# Side-chain recognition between a minibinder and the synaptotagmin-12 C2 domain

The target was a C2 domain of mouse synaptotagmin-12.

Target sequence: TLGQVEVSMDYDGASHTLHVAVLQGKDLLEREEATFESCFMRVSLLPDEQIVGISRIQRNAYSIFFDEKFSVPLDPTALEEKSLRFSVFGIDEDERNVSTGVVELKLSVLDLPLQPFSGWL

Starting binder sequence: MLEYYMKIVSIEPEGDRLRIKVRIRRVDDPNEDNWIPFVVRVPASDDWKADLVAELARETNASRVTLVN

Computed backbone of the complex, before any changes:
């Protein structure tokens, strides 16, 4: 990953809930021949391809503050098997959603629920 | 809790399904021009509106999707 999206994650063992925040992004709309006025993030669980959340649209191409928080029920055993996928989409002039970046993160490498994660991906 | 408004843009037959173009907007987004385009496919049946709402809710993890004009 290129460190383009700042996220945080916290697992609440008492409620069996994964909390995912998408805080900010940079250089997410920078492609060779494409200019996008707006973008949004989609967060999903793998391998299920279950949608965790979709961000509000952001319209700043250089530095973006998503400030989104999502929650999804997740059994503690799933932390060993599942990954999060963070997908960035630009919306083009024909109202098409164009994938501009994807990063995947295995939950097993983060030691949830022992400590929250915060970082750039 | 994620809640969306949804507008239908077009409905096109696609074999035994309908290809429905929609626009969705977060209810808590203060900018009324912030609509995300989506394409949803549902069975071509009398229940297509209910299927559309349910499928959109699944694709967004929304607690509520409201179809608007």
């Amino acid at each position: 990953t290129l460190g383009q999206v700042e996220v945080s994650m916290d697992y609440d063992g008492a409620s069996h809930t994964l909390h995912v925040a998408v805080l900010q992004g940079k250089d997410l709309l920078e492609r060779e021949e494409a200019t996008f006025e707006s973008c949004f993030m989609r967060v999903s669980l793998l391998p299920d391809e279950q949608i965790v959340g979709i961000s509000r649209i952001q319209r700043n191409a250089y530095s973006i503050f998503f400030d989104e928080k999502f929650s999804v029920p997740l059994d503690p055993t799933a932390l060993e098997e599942k990954s999060l996928r963070f997908s960035v989409f630009g919306i083009d002039e024909d109202e098409r959603n164009v994938s501009t970046g994807v990063v995947e993160l295995k939950l097993s490498v983060l030691d949830l629920p022992l400590q929250p994660f915060s970082g750039w991906l | 809790m994620l809640e969306y408004y949804m507008k239908i843009v077009s409905i096109e037959p696609e074999g035994d399904r309908l290809r429905i173009k929609v626009r969705i907007r977060r209810v808590d987004d203060p900018n009324e021009d912030n609509w995300i385009p989506f394409v949803v496919r549902v069975p071509a049946s009398d229940d297509w509106k209910a299927d559309l709402v349910a499928e959109l809710a699944r694709e967004t993890n929304a607690s509520r999707v409201t179809l608007v004009n």

All structures and binding outcomes described here were predicted by computation, and none was measured.

## The binder's strands and adjoining loops

The first mutant put alanine in place of the binder's Tyr4 and valine in place of Arg26, and binding was predicted to weaken greatly. Both original residues had hydrogen-bonded to the backbone of target Ile54. Arg26 had also formed a salt bridge with target Glu68 and lain against target Arg56, despite their like charges. Small nonpolar side chains could supply none of these polar bonds, which may explain why no reliable complex emerged. The starting design remained the baseline.

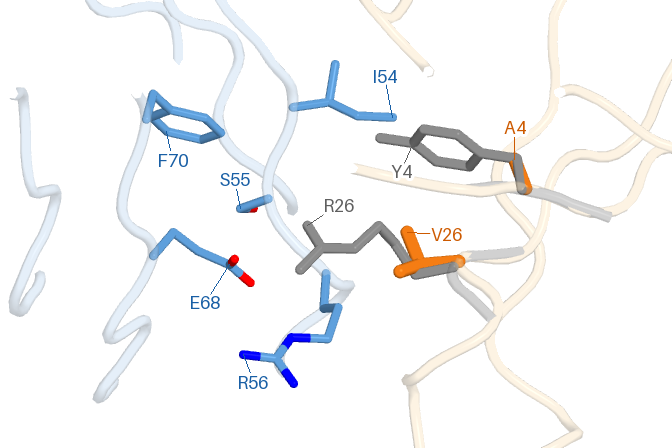
Valine in place of Arg26 and alanine in place of Tyr4, with old side chains gray, new ones orange, and target residues including Ile54, Arg56 and Glu68 blue. Each close-up shows one of several predicted models, with close polar atoms joined by dashes; the discussion ignores those that don't recur across predictions.

A mutant with lysine in place of Leu2, glutamine in place of Tyr4 and histidine in place of Arg23 showed about the same predicted affinity and was not kept. Lys2 preserved the packing against target Phe70 and added a hydrogen bond to the backbone of target Lys69. His23 exchanged the salt bridge with target Glu95 for a hydrogen bond, while Gln4 only grazed target Ile54. The tyrosine's hydrogen bond therefore seemed dispensable here.

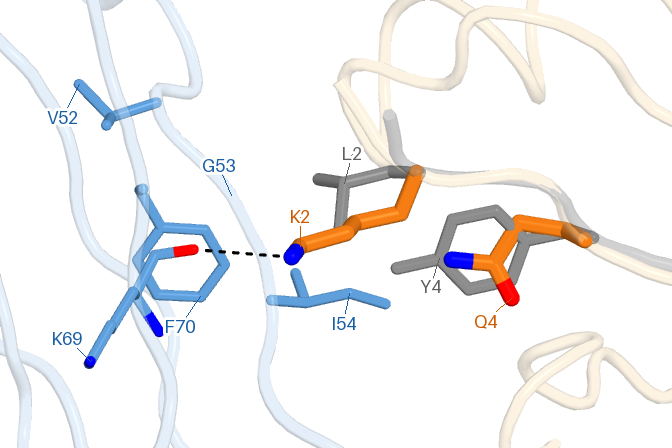
Lysine in place of Leu2 and glutamine in place of Tyr4, with target Ile54, Lys69 and Phe70.

The binder was next given methionine in place of Ile36 and histidine in place of Asn61. What followed was a severe predicted impairment, with no dependable binding orientation. Ile36 had rested against the target's hydrophobic Phe40 and Ile57, and Asn61 had both touched target Val52 and hydrogen-bonded to its backbone. Either change in shape could have spoiled a close fit.

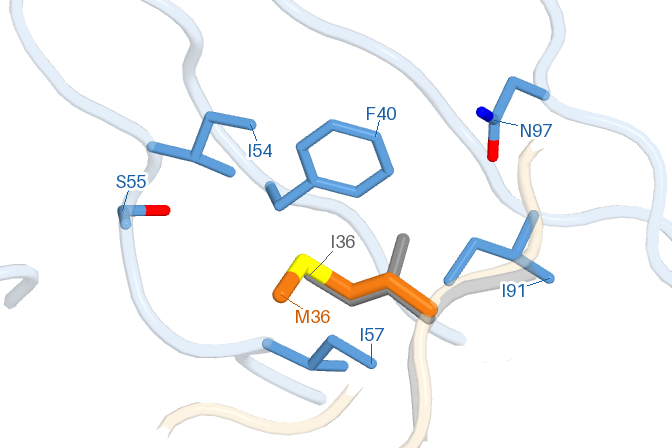
Methionine in place of Ile36, with target Phe40, Ile54 and Ile57.

With leucine in place of Asn31, isoleucine in place of Pro37 and serine in place of Asn61, modelled binding appeared greatly diminished, and the binder's placement became uncertain. Asn31 had merely brushed target Arg59, but Pro37 had nestled against target Ile91, Glu95 and Asn97, with a backbone hydrogen bond to Asn97. Losing the rigid ring may have mattered, as may shortening the side chain beside target Val52.

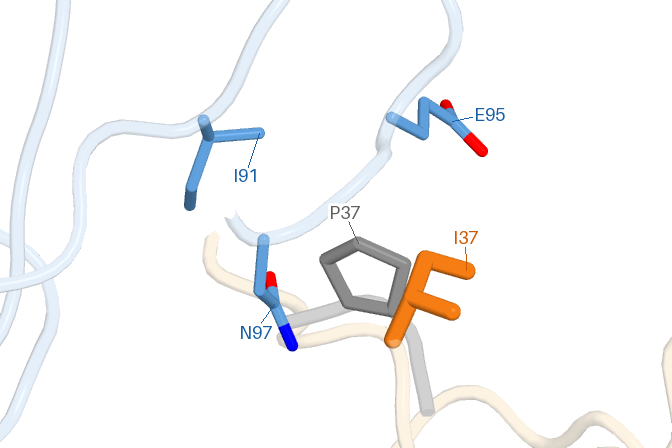
Isoleucine in place of Pro37, with target Ile91, Glu95 and Asn97.

## Around target Ile54 and Arg56

The mutant with glutamine in place of Arg26 and glutamine in place of Thr60 lost much of its predicted affinity and gave no credible complex. Both original residues had contacted target Ile54. Glutamine could still donate hydrogen bonds, but it lacked the charge for a salt bridge with target Glu68, one plausible cause of the loss.

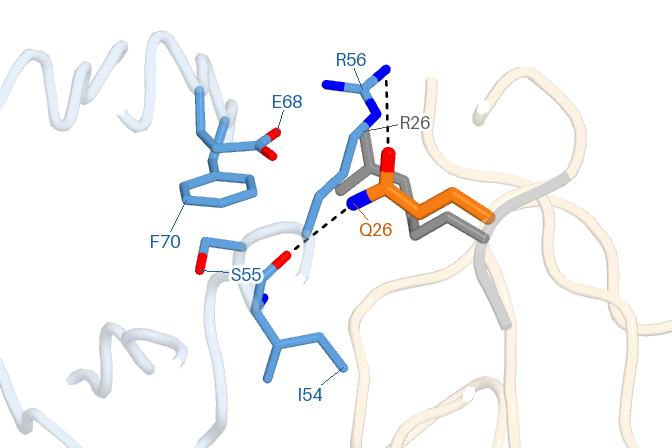
Glutamine in place of Arg26, with target Ile54, Arg56 and Glu68.

Applied to the baseline, valine in place of Arg26 with methionine in place of Ile36 strongly disfavored predicted binding. The new contacts could not be assigned reliably. The pair removed the charged partner of target Glu68 and altered the packing against target Phe40. Each substitution had appeared earlier, but never alone, so their costs could not be separated.

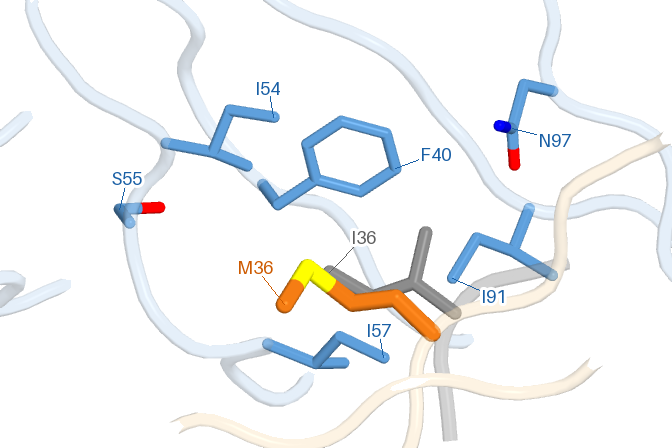
Methionine in place of Ile36, with target Phe40, Ile57 and Ile91.

When tyrosine was put in place of Arg26 and phenylalanine in place of Thr60, binding was expected to weaken sharply, and no trustworthy arrangement was found. Although target Ile54 offered a hydrophobic surface, the aromatic rings apparently could not make up for the arginine's polar bonds, or were too bulky to fit.

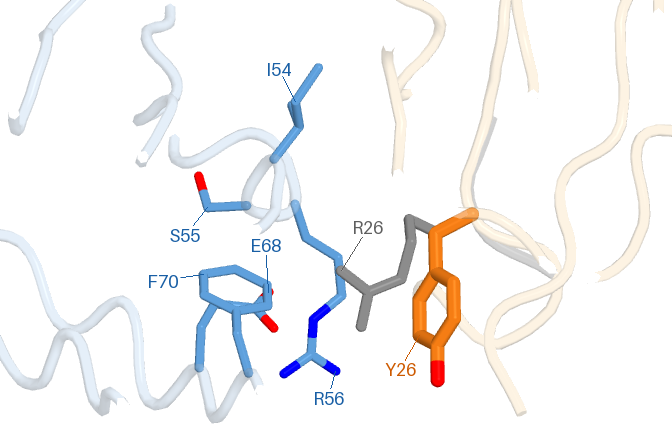
Tyrosine in place of Arg26, overlaid on the baseline complex, with target Ile54, Arg56 and Glu68.

A mutant with proline in place of Arg23, glutamate in place of Asp29 and proline in place of Arg58 showed a loss in computed affinity. Asp29 had leaned on target Arg56, whereas Glu29 hydrogen-bonded to the backbone of target Ile57. Pro23 gave up the salt bridge with target Glu95, and binder Tyr4 and Thr60 lost their interactions with target Ile54. Position 58 still only skimmed target Ile51. Lacking a backbone amide hydrogen, the prolines may have strained the strand and helix that held them.

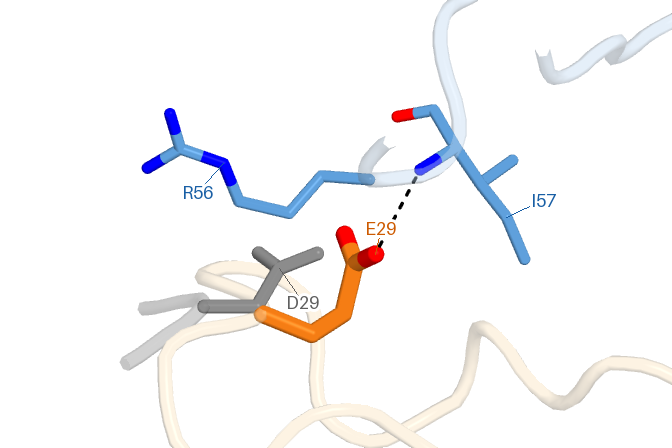
Glutamate in place of Asp29, with target Arg56 and Ile57.

## The rim of the interface and the fold behind it

The binder received glycine in place of Asn34 and glycine in place of Asp46, both in loops. What followed was a predicted enhancement, and this mutant became the baseline. Asn34 had packed against target Ile57 and hydrogen-bonded to target Arg59, whereas Gly34 scarcely reached Ile57. Position 46 had no lasting target contact in either form, and binder Tyr4 lost its hydrogen bond. The contacts did not explain the gain, though glycine may have eased loop strain.

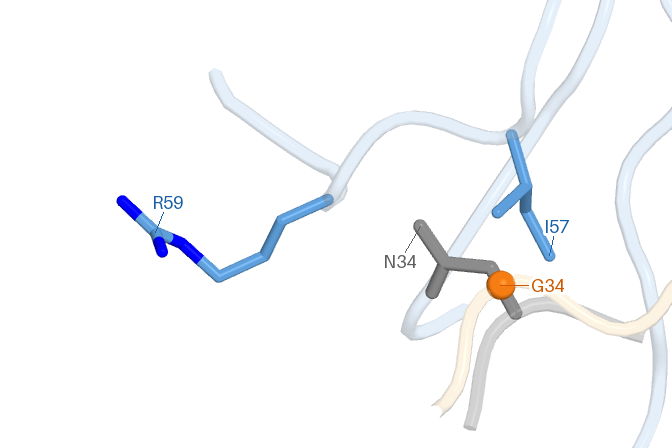
Glycine in place of Asn34, with target Ile57 and Arg59.

In the presence of lysine in place of Glu32, isoleucine in place of Val42 and alanine in place of Leu52, modelled binding appeared enhanced, and all three joined the baseline. These binder positions lay in a loop, the third strand and the helix, respectively, and none engaged the target steadily, so the effect was probably indirect. Binder Asp28 now met target Arg56, binder Asp29 hydrogen-bonded to the backbone of target Ile57, and binder Ile36 reached target Ile54. Binder Pro37 meanwhile lost its packing against target Ile91 and Glu95 and its hydrogen bond to target Asn97.

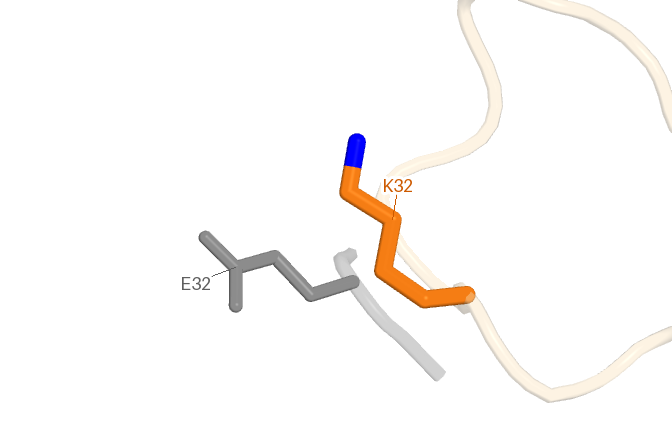
Lysine in place of Glu32, with no target residue near enough to be drawn.

## The helix, the loops and the target strand from Gln50 to Ile54

The mutant with lysine in place of Asp28 and tryptophan in place of Glu59 lost predicted affinity heavily and could not be placed with confidence. Lysine put a positive charge where aspartate had adjoined target Arg56. Tryptophan added bulk to the helix where Glu59 had made a backbone hydrogen bond to target Gln50. Repulsion, crowding or both could have been responsible.

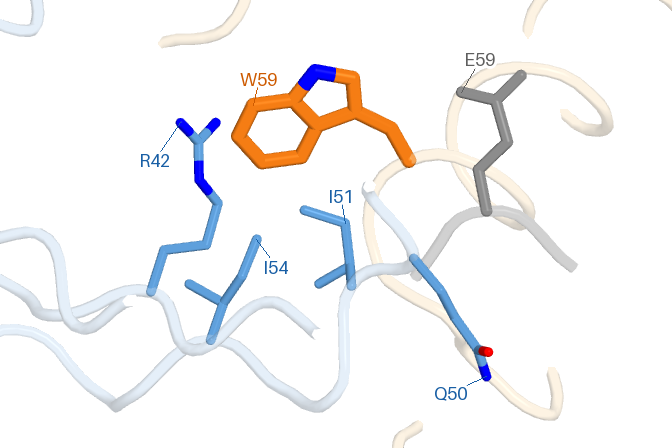
Tryptophan in place of Glu59, with target Arg42, Gln50 and Ile51.

Introduced together, alanine in place of Tyr4, arginine in place of Ile24 and alanine in place of Glu59 strongly disfavored computed binding. Ala4 lost a faint contact with target Ile54, Arg24 kept an equally faint one, and Ala59 no longer bonded to target Gln50. The binder shifted, drawing its Ile36 off target Ile54 and Asn97 and its Phe38 off target Ile51. A charge at a formerly hydrophobic strand position may have disturbed the fold.

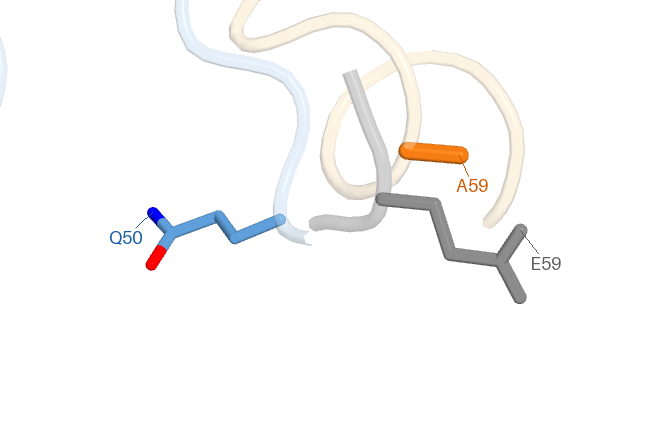
Alanine in place of Glu59, with target Gln50.

When tryptophan stood in place of Arg26, tyrosine in place of Glu59 and tryptophan in place of Asn61, binding was predicted to weaken greatly, leaving no well-defined complex. Large rings had replaced the polar partners of target Glu68, Gln50 and Val52 at once. In this baseline Asn61 had also bonded to the backbone of target Ser71, so several anchors were probably lost together.

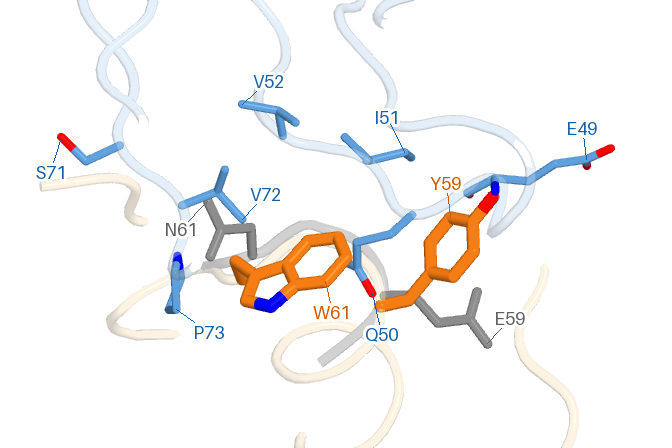
Tryptophan in place of Asn61 and tyrosine in place of Glu59, overlaid on the baseline complex, with target Gln50, Val52 and Ser71.

A mutant with isoleucine in place of Leu2, glutamate in place of Val39 and alanine in place of Val65 showed essentially no change in predicted affinity and was set aside. Ile2 lay against target Phe70 as leucine had, consistent with their similar size and hydrophobicity. The other two strand positions made no persistent target contact before or after.

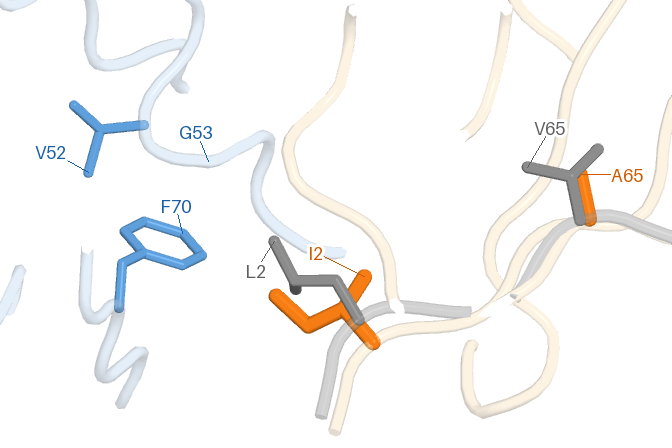
Isoleucine in place of Leu2 and alanine in place of Val65, with target Val52, Gly53 and Phe70.

The binder was given lysine in place of Ser10, alanine in place of Val27 and methionine in place of Thr60. The predicted result was impaired binding. Positions 10 and 27 stayed out of steady contact. Thr60 had only brushed target Gln50, Ile51 and Val52, whereas Met60 packed against target Ile51 and Ile54. However, binder Asp28 left target Arg56, and binder Ile36 left target Ile54 and Asn97. The local gain seemed outweighed by losses elsewhere.

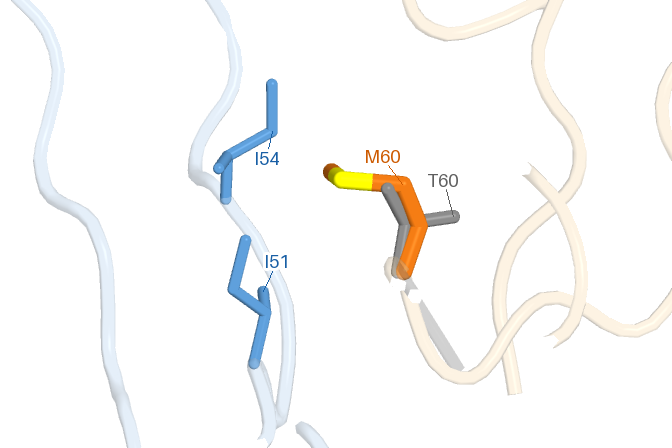
Methionine in place of Thr60, with target Ile51 and Ile54.

With aspartate in place of Ile36 and glutamine in place of Asn61, modelled binding appeared much diminished, and the orientation was unresolved. Ile36 had covered target Phe40, Ile54 and Asn97, a largely nonpolar patch where burying a carboxylate would probably be costly. Glutamine kept the amide of Asn61, but its extra methylene may have misaligned it with the target backbone.

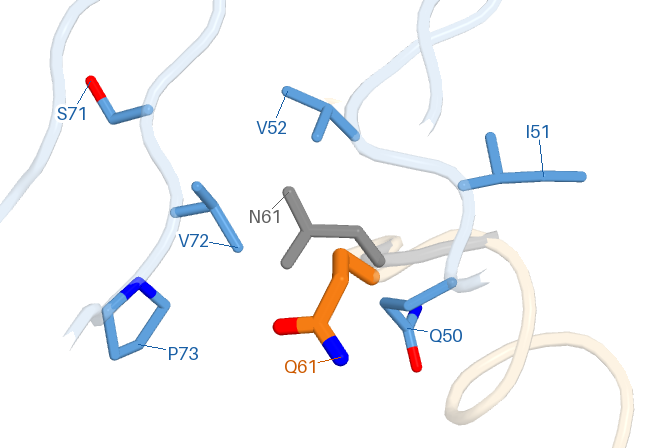
Glutamine in place of Asn61, overlaid on the baseline complex, with target Val52 and Ser71.

The mutant with glutamate in place of Arg26 and tyrosine in place of Asn61 lost a great deal of predicted affinity and had no convincing bound structure. A negative charge might have suited target Arg56, but would be expected to repel target Glu68. Tyrosine was also unlikely to reproduce the compact amide's bonds to target Val52 and Ser71.

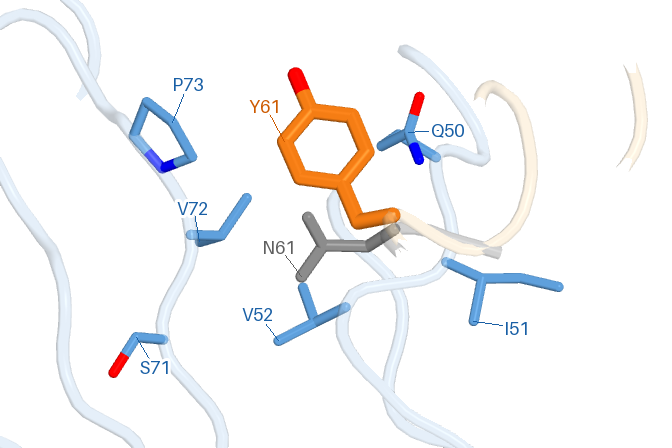
Tyrosine in place of Asn61, overlaid on the baseline complex, with target Val52, Ser71 and Pro73.

Applied to the baseline, glutamine in place of Asp28, asparagine in place of Asp33 and asparagine in place of Arg58 strongly disfavored predicted binding. Position 33 still grazed target Glu95, and position 58 kept its backbone hydrogen bond to target Gln50, although binder Glu59 lost its own. Gln28 no longer met target Arg56, and binder Ile36 traded target Ile54 and Asn97 for Ile57. Removing the negative charge beside target Arg56 may have contributed.

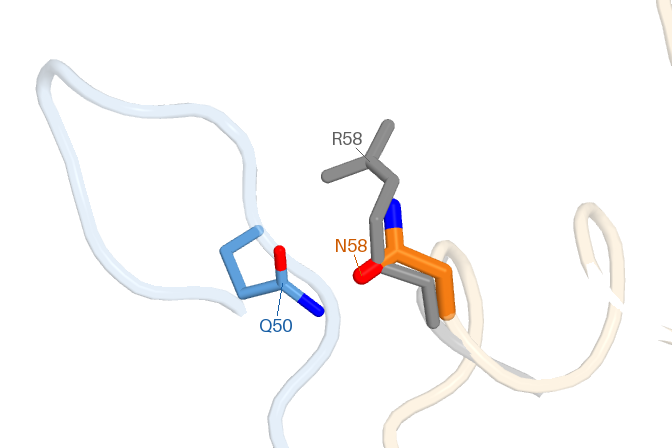
Asparagine in place of Arg58, with target Gln50.

## The interface as a whole

The best design carried lysine in place of Glu32, glycine in place of Asn34, isoleucine in place of Val42, glycine in place of Asp46 and alanine in place of Leu52. It was predicted to bind far better than the starting design, with a confidently modelled interface.

Final binder sequence: MLEYYMKIVSIEPEGDRLRIKVRIRRVDDPNKDGWIPFVVRIPASGDWKADAVAELARETNASRVTLVN

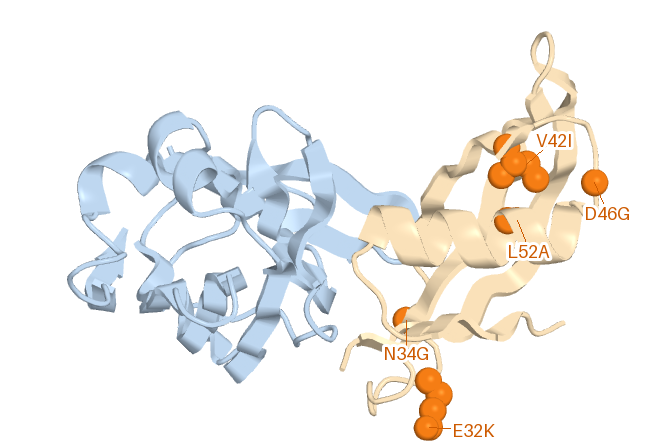
The final complex, with the target pale blue, the binder pale orange and side chains that differ from the start as orange spheres.

Because substitutions always came in groups, the preferences of single positions remained inferences. The predictions favored arginine at binder position 26, joining the target's Ile54 backbone to its Glu68, and asparagine at 61, bonding to the backbones of target Val52 and Ser71. They also favored a branched hydrophobic side chain at 36, over target Phe40 and Ile54, and aspartate at 28, beside target Arg56. Support came from binder Asp29 at target Arg56 and Ile57, binder Pro37 at target Asn97, binder Phe38 at target Ile51, and backbone bonds from binder Arg58 and Glu59 to target Gln50. Position 2 accepted other side chains able to pack against target Phe70, and position 23 accepted histidine as a partner for target Glu95.

The predictions disfavored every mutant that replaced the binder's Arg26, Asp28, Ile36, Glu59 or Asn61, enlarged its Thr60, or put prolines into its second strand and helix. They favored leaving these positions intact and adjusting the peripheral loops and the fold behind them.